# Nanobody swaps against a Chloroflexota nucleotidyltransferase domain-containing protein

Target sequence: MSRTVTMSDASRVAYWQQRQVEVKKRNQGLAKQARQDARQIAAFLAKHYGVQKVVLFGSLATGPFTADSDIDLAVAGLPVADFFQAYGELMALSDFIIDLKPLEKVDPHFYQRVMTQGEVIYEAIHSG

Starting nanobody, numbered sequentially along the chain: QVQLQESGGGLVQAGGSLRLSCAASAAVSSFNVVGWYRQAPGKERAAAAAAISGGITLAADSVKGRFTISRDNAKNTVYLQMNSLKPEDTAVYYCAATRKAGGYYKYWGQGTQVTVSS

Here is the predicted structure of the unmutated complex.
């Protein structure tokens, strides 16, 4: 990172443009890893807790995803009694911070936003 | 290292109220989940209430509608307001929090005794 180099106007634009390409590529790689982690988390919740639905939302779903972004997930069918334990286990599956919300407890406006803008990444066949 | 310290426990008659406090040595806003567990005599420790991001709170069915969890970021304190207390609420209450900062970290307080007399 060199912000003090004396450069022509054209050289300064080229330097800035290359930095933006590098940041975009890194963020795309982070988003790819985060989506892989989200799929692993959904599978874990389905297998170990029998959840009915997992919805990906937030910046991972709609962009942009960056190094400071959380993996935002909403879940249906995770009992309240299990939530604190499950949350702790999910954090071990990813280097990203997991933000897990129970669909049964969110307010109606948030619910509608998640269900319209989010991506269902797991849904149980029986409870569909 | 994050330290959690509970206070506000004690003896109360059935139907009464208590407010438990949990003072944290780090910013409460930095925790992913904060919550209260309790352990009654002869039983396993069980989650009573939790707060997560977005203003969402969770409560076990046995305390739903009676216990309310809240945060005070200015005081770095988490509260559990316990109303309409019953003898079966008698337990040691533990504050717990989780945080992701280069790794997963879970923190527990030392516990505070709540005793509800009939």
């Amino acid at each position: 990172m060199s912000r003090t180099v004396t450069m022509s106007d054209a050289s300064r634009v080229a330097y800035w443009q290359q930095r933006q390409v590098e940041v975009k590529k890194r963020n795309q790689g982070l988003a790819k890893q985060a989506r892989q982690d989200a799929r692993q988390i959904a599978a874990f919740l389905a297998k170990h807790y029998g959840v009915q639905k997992v919805v990906l939302f937030g910046s991972l779903a709609t962009g942009p995803f960056t190094a400071d972004s959380d993996i935002d997930l909403a879940v249906a069918g995770l009992p309240v009694a299990d939530f604190f334990q499950a949350y702790g286990e999910l954090m071990a599956l990813s280097d990203f911070i997991i933000d897990l919300k129970p669909l049964e407890k969110v307010d109606p406006h948030f619910y509608q936003r998640v269900m319209t803008q989010g991506e269902v990444i797991y849904e149980a066949i029986h409870s569909g | 290292q994050v330290q959690l310290q509970e206070s506000g426990g004690g003896l109360v008659q059935a139907g009464g109220s208590l407010r438990l406090s949990c003072a944290a040595s780090a910013a409460v806003s930095s925790f992913n989940v904060v919550g209260w567990y309790r352990q009654a005599p002869g039983k396993e420790r069980a989650a009573a209430a939790a707060a997560i991001s977005g203003g969402i709170t969770l409560a076990a069915d046995s305390v739903k509608g009676r216990f309310t969890i809240s945060r005070d970021n200015a005081k770095n304190t988490v509260y559990l307001q316990m109303n309409s207390l019953k003898p079966e609420d008698t337990a040691v209450y533990y504050c717990a929090a989780t945080r992701k900062a280069g790794g997963y970290y879970k923190y527990w307080g030392q516990g505070t005794q709540v005793t509800v007399s009939s």

All structures and binding effects described here were computed, not measured.

## Step 1: T to D at position 98

In the T to D variant, predicted recognition of the target was poorer than in the parent, the starting nanobody. Binder T98, in CDR3, had only grazed target F84, and aspartate gave no reliable pose. A charge beside that aromatic ring was probably costly.

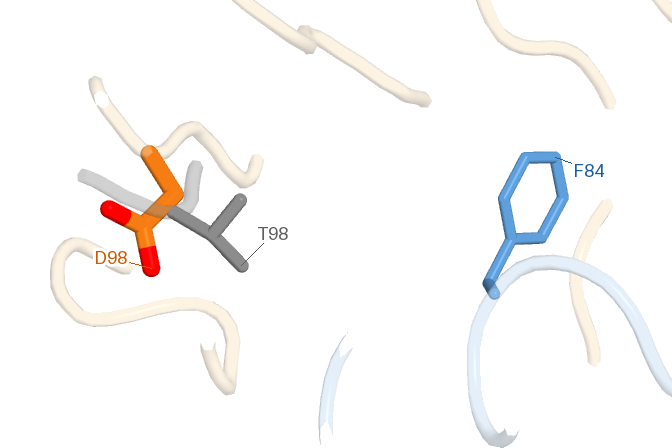
T to D at position 98 near target F84, with the old side chain gray, the new one orange and the target blue. Throughout, dashed lines are the polar contacts of just the one model drawn; the text follows the consensus of the predictions, so the two can differ.

## Step 2: T to L at position 98

Per the model, T to L probably enhanced recognition, and this variant became the parent. Where threonine had skimmed target F84, leucine packed against F84, Y87 and G88. Its longer, nonpolar side chain apparently suited this hydrophobic helix face.

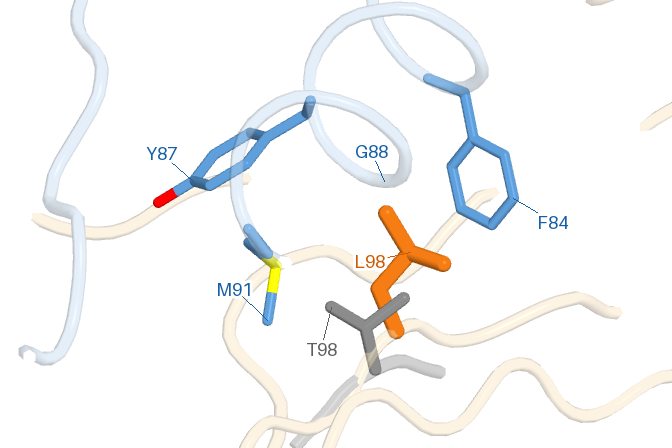
T to L at position 98, with target F84, Y87, G88 and M91.

## Step 3: L to W at position 58

With L to W in CDR2, the modelled complex seemed more loosely bound. Tryptophan kept leucine's contacts with target V80, F83 and K105, but binder S53 lost its hydrogen bond to target D99, and binder L98 left target G88. The bulky ring may have shifted the nanobody.

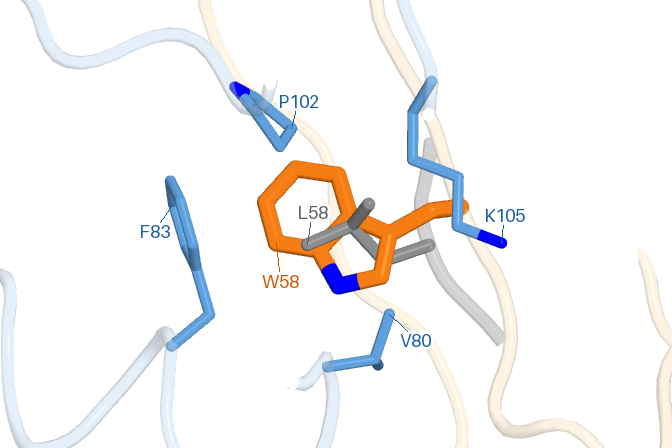
L to W at position 58, with target V80, F83 and K105.

## Step 4: L to P at position 58

The L to P swap was predicted to hurt binding badly. Leucine had rested on target V80, F83 and K105, whereas the variant could not be placed confidently. Proline probably gave up that packing and strained the backbone.

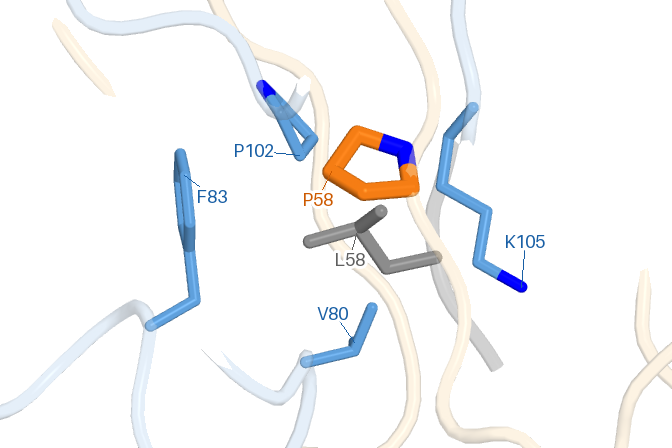
L to P at position 58, with target V80, F83 and K105.

## Step 5: R to N at position 99

For R to N in CDR3, the computed binding verdict was neutral, and the parent stayed. Both residues merely brushed target M91, suggesting that the arginine contributed little.

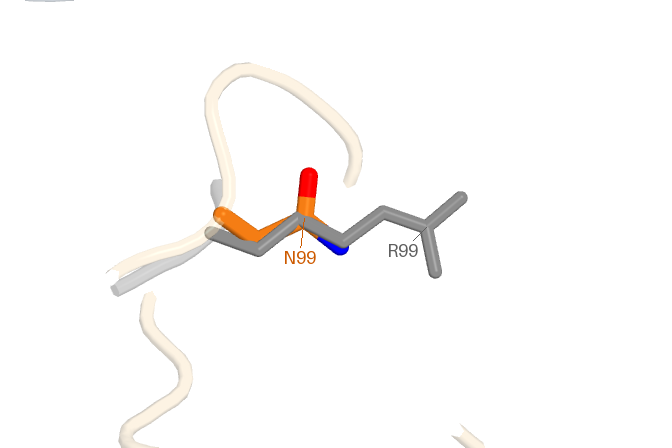
R to N at position 99, with no target residue near enough to draw.

## Step 6: L to F at position 58, Y to F at position 104

In this double phenylalanine variant, predicted recognition was poorer than in the parent. Binder F58 kept target V80, F83 and K105 and added P102. In CDR3, F104 lay against target G88 and M91, as tyrosine had. These contacts did not explain the decline.

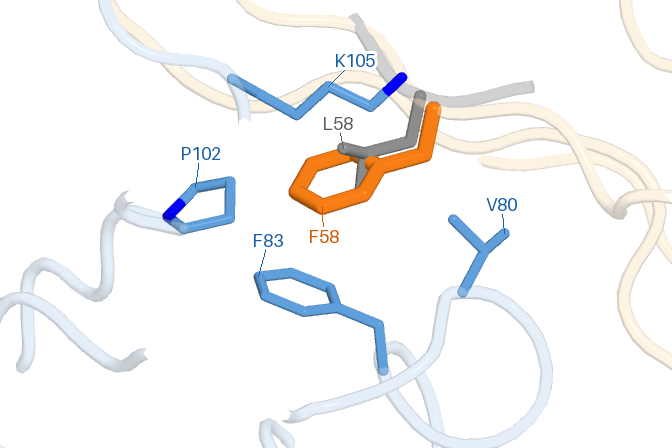
L to F at position 58, with target V80, F83, P102 and K105.

## Step 7: L to N at position 58

Per the model, L to N probably impaired recognition severely. No dependable pose emerged. Asparagine is close to leucine in size but polar, so target V80 and F83 seemed to need a hydrophobic partner.

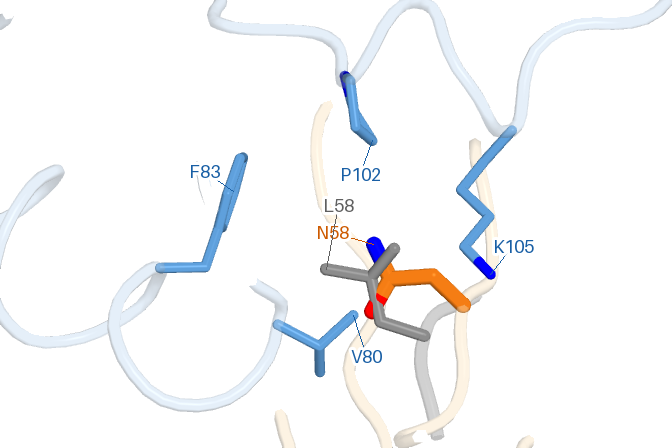
L to N at position 58, with target V80, F83 and K105.

## Step 8: G to W at position 54, K to N at position 100

With G to W and K to N, the modelled complex seemed far more loosely bound, and its pose was uncertain. In CDR3, K100 had hydrogen-bonded to the backbone of target M91 and S94 and leaned on M91, D95 and F96. In CDR2, G54 had hardly reached target K101. Either losing lysine's reach or adding tryptophan's bulk could have been responsible.

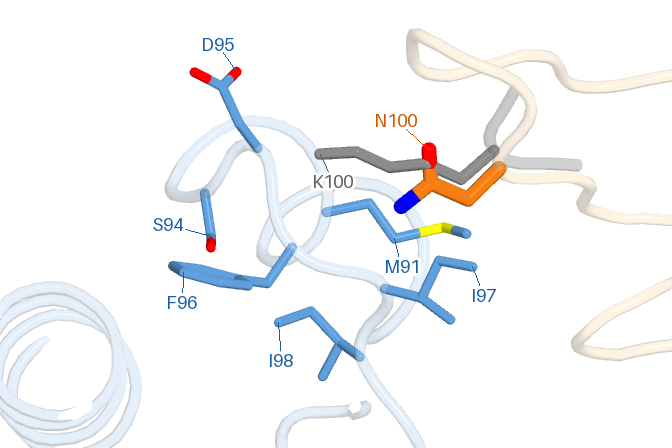
K to N at position 100, with target M91, S94, D95 and F96.

## Step 9: N to M at position 32, I to Q at position 56

Together, N to M and I to Q hurt predicted binding. In CDR1, residue 32 moved from target Y87 and M91 to I97 and D99. In CDR2, residue 56 left target K101 and P102 for K105, hydrogen-bonding to its backbone. Binder K100 also lost its bond to the target S94 backbone and its contact with D95. The new contacts apparently did not repay these losses.

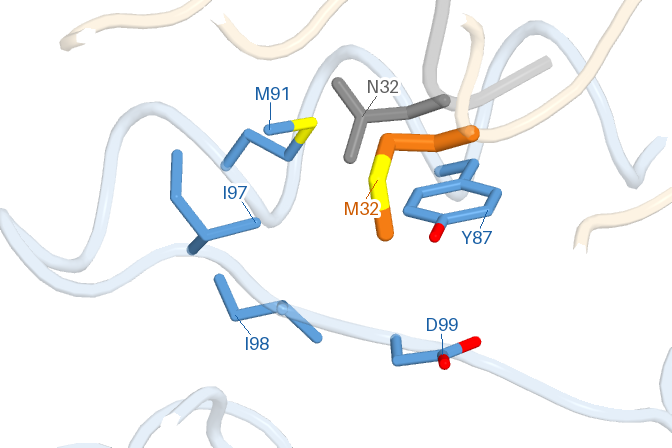
N to M at position 32, with target Y87, M91, I97 and D99.

## Step 10: V to A at position 33, I to Y at position 56

For V to A with I to Y, the computed verdict was neutral, and the parent was retained. In CDR1, A33 touched target F84 and Y87, as valine had. Binder Y56 kept target K101, traded P102 for V106 and hydrogen-bonded to D107, with no net benefit.

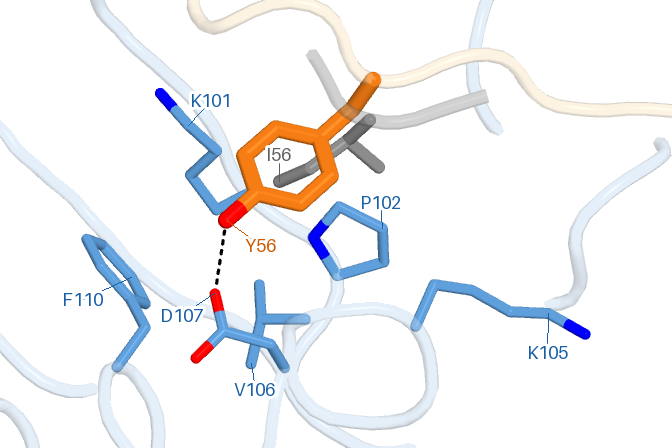
I to Y at position 56, with target K101, P102, V106 and D107.

## Step 11: N to Q at position 32, V to A at position 33

In the N to Q plus V to A variant, predicted recognition was greatly improved, making it the new parent. Binder Q32 kept target Y87 and M91 and also reached I97, while binder A33 stayed on target F84 and Y87. Glutamine's extra methylene may have bridged helix and loop, although neither swap was tested alone.

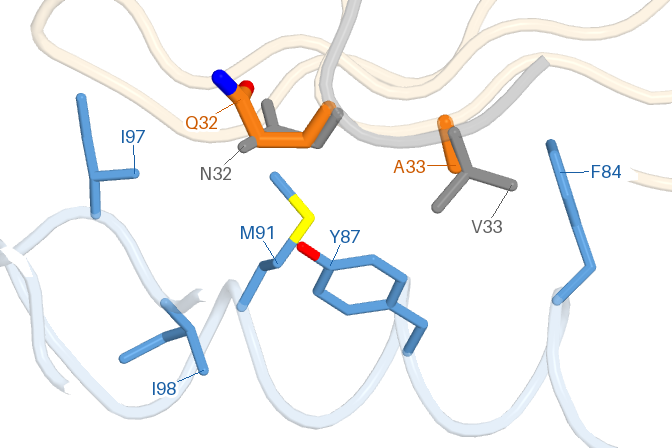
N to Q at position 32 and V to A at position 33, with target F84, Y87, M91 and I97.

## Step 12: A to G at position 59, L to E at position 98

Per the model, A to G with L to E probably impaired recognition sharply. Binder L98 had covered target F84, Y87, G88 and M91, but glutamate kept only F84. Residue 59, in CDR2, grazed target V80 either way. Binder K64 no longer sat near the like-charged target K105, yet this did not compensate. An acid at 98 again looked unsuitable, though glycine's flexibility may have contributed.

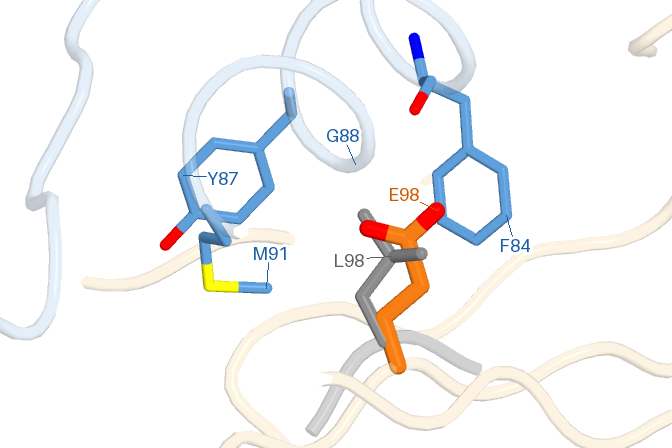
L to E at position 98, with target F84, Y87, G88 and M91.

## Step 13: I to V at position 52

With I to V in CDR2, the modelled complex seemed about as tightly bound, and the parent stayed. Valine held target F83 and Y87 but lost P102. Binder L58 shifted from target K105 to P102, binder I56 picked up target K105, and binder Q32 lost target M91. Neighbors appeared to cover for the missing methyl group.

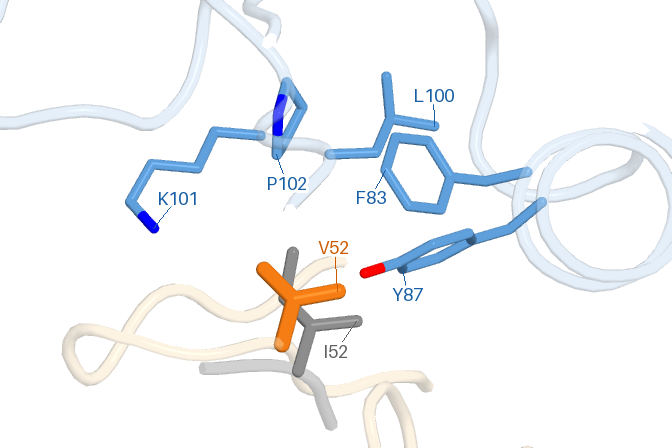
I to V at position 52, with target F83, Y87 and P102.

## Step 14: G to P at position 35

The G to P swap in CDR1 was predicted to hurt binding greatly. Proline pressed on target F84, which glycine had scarcely met. That ring gained binder A50, I52 and L58 but lost Y37 and A96, while binder I56 left target P102. Proline probably displaced the ring from the space glycine had left open.

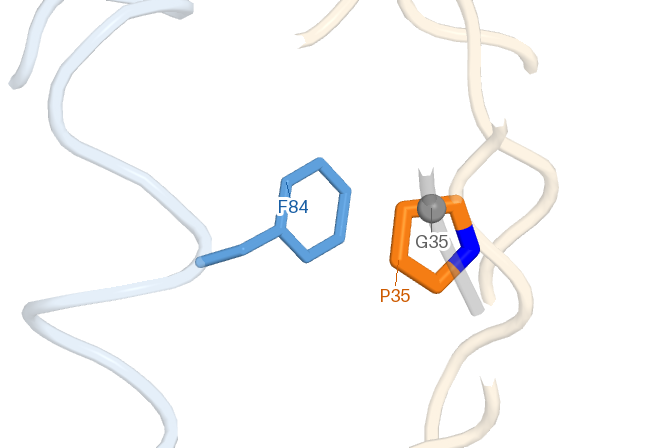
G to P at position 35, with target F84.

## Step 15: A to Y at position 33

For A to Y, the computed binding verdict was favorable, and the variant became the parent. Tyrosine kept target F84 and Y87 and added F83. Binder framework residue W108 also gained target F84, although binder I56 lost target P102. The new ring plausibly filled out an aromatic cluster.

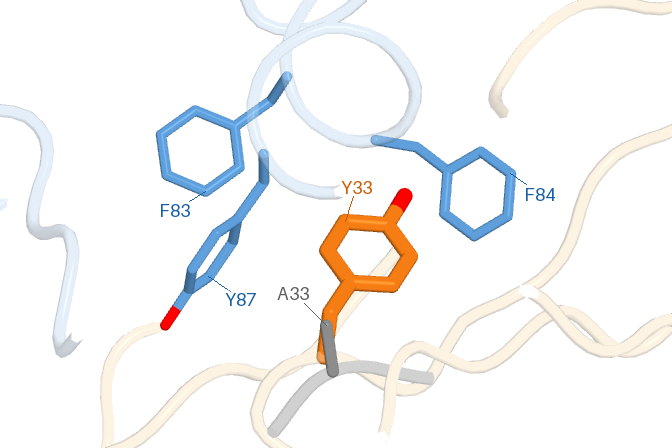
A to Y at position 33, with target F83, F84 and Y87.

## Step 16: L to M at position 58, Y to K at position 105

In the L to M plus Y to K variant, predicted recognition was poorer than in the parent. Methionine preserved leucine's contacts with target V80, F83 and K105. The binder's Y105, in CDR3, had lain on target M91 and A92, whereas the lysine replacing it found no lasting partner.

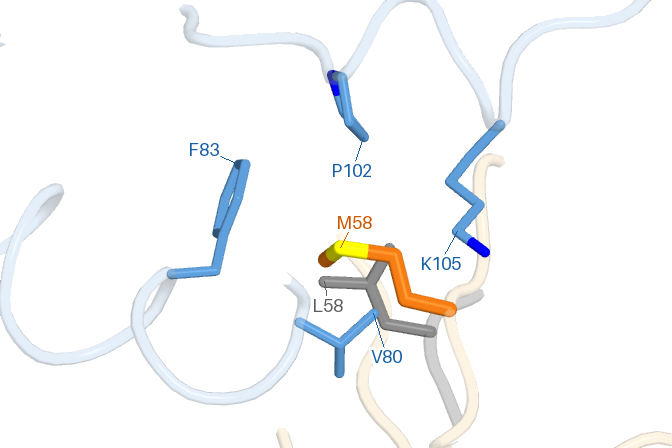
L to M at position 58, with target V80, F83 and K105.

## Step 17: L to M at position 58

Per the model, L to M alone probably left recognition intact, and the parent stayed. Methionine retained target V80, F83 and K105 and added P102, while binder A47, I52 and I56 gained target V80, K101 and P102, respectively. A flexible nonpolar chain thus seemed acceptable, implicating Y to K in the previous step's decline.

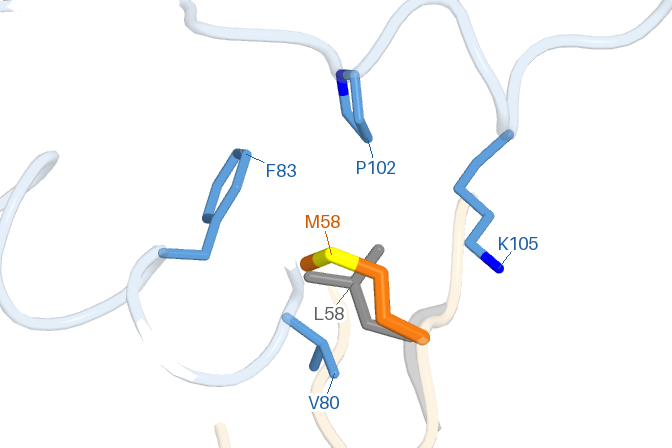
L to M at position 58, with target V80, F83, P102 and K105.

## Step 18: G to S at position 54, K to R at position 106

The G to S and K to R pair was neutral for predicted binding and was not kept. Binder S54, like glycine, only skimmed target K101. In CDR3, R106 kept target F84 but lost G88 and the hydrogen bond to Q85. Binder S53 lost its bonds to target D99 and K101. Repacking may have compensated, as binder I52 moved from target P102 to K101 and binder I56 gained target P102 and K105.

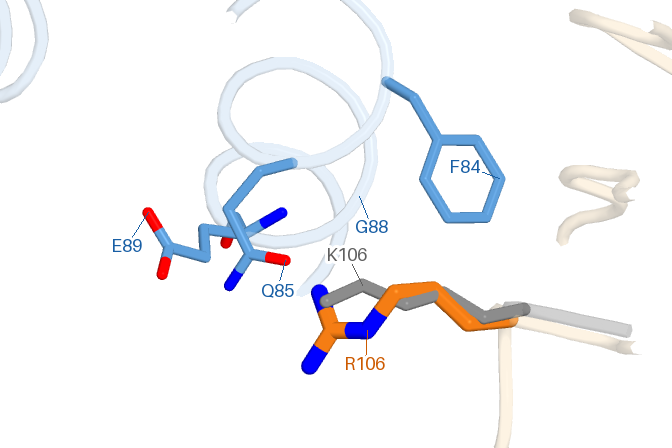
K to R at position 106, with target F84, Q85 and G88.

## The final design and what the target wanted

The best design came from step 15 and was predicted to bind far better than the start. It carried N to Q at position 32, V to Y at position 33 (by way of A) and T to L at position 98.

Final sequence: QVQLQESGGGLVQAGGSLRLSCAASAAVSSFQYVGWYRQAPGKERAAAAAAISGGITLAADSVKGRFTISRDNAKNTVYLQMNSLKPEDTAVYYCAALRKAGGYYKYWGQGTQVTVSS

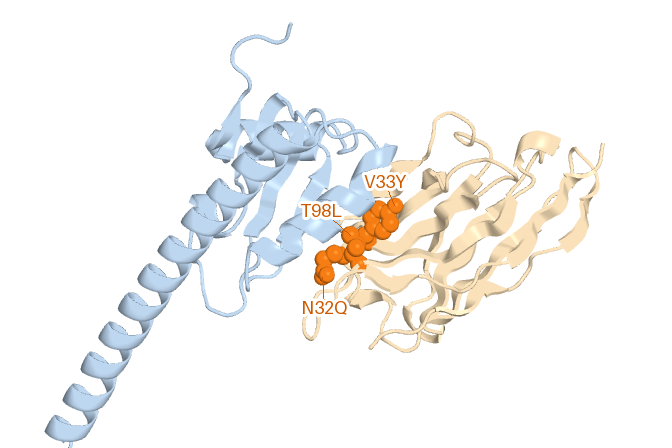
The final complex, with the target pale blue, the binder pale orange and the changed side chains as orange spheres.

The predictions favored nonpolar coverage of the target helix bearing F83, F84, Y87 and M91. On the binder, that meant leucine at 98, tyrosine at 33 and 105, leucine or methionine at 58, and isoleucine or valine at 52, with glycine at 35 apparently leaving room for target F84. Glutamine at 32 belonged to a strongly favored pair of swaps. Binder S53, K100 and K106 supplied hydrogen bonds, though their separate value was untested.

The predictions argued against acids at binder position 98, proline at 35 or 58, asparagine or tryptophan (and possibly phenylalanine) at 58, and lysine at 105. Extra contacts alone did not guarantee a better predicted binder.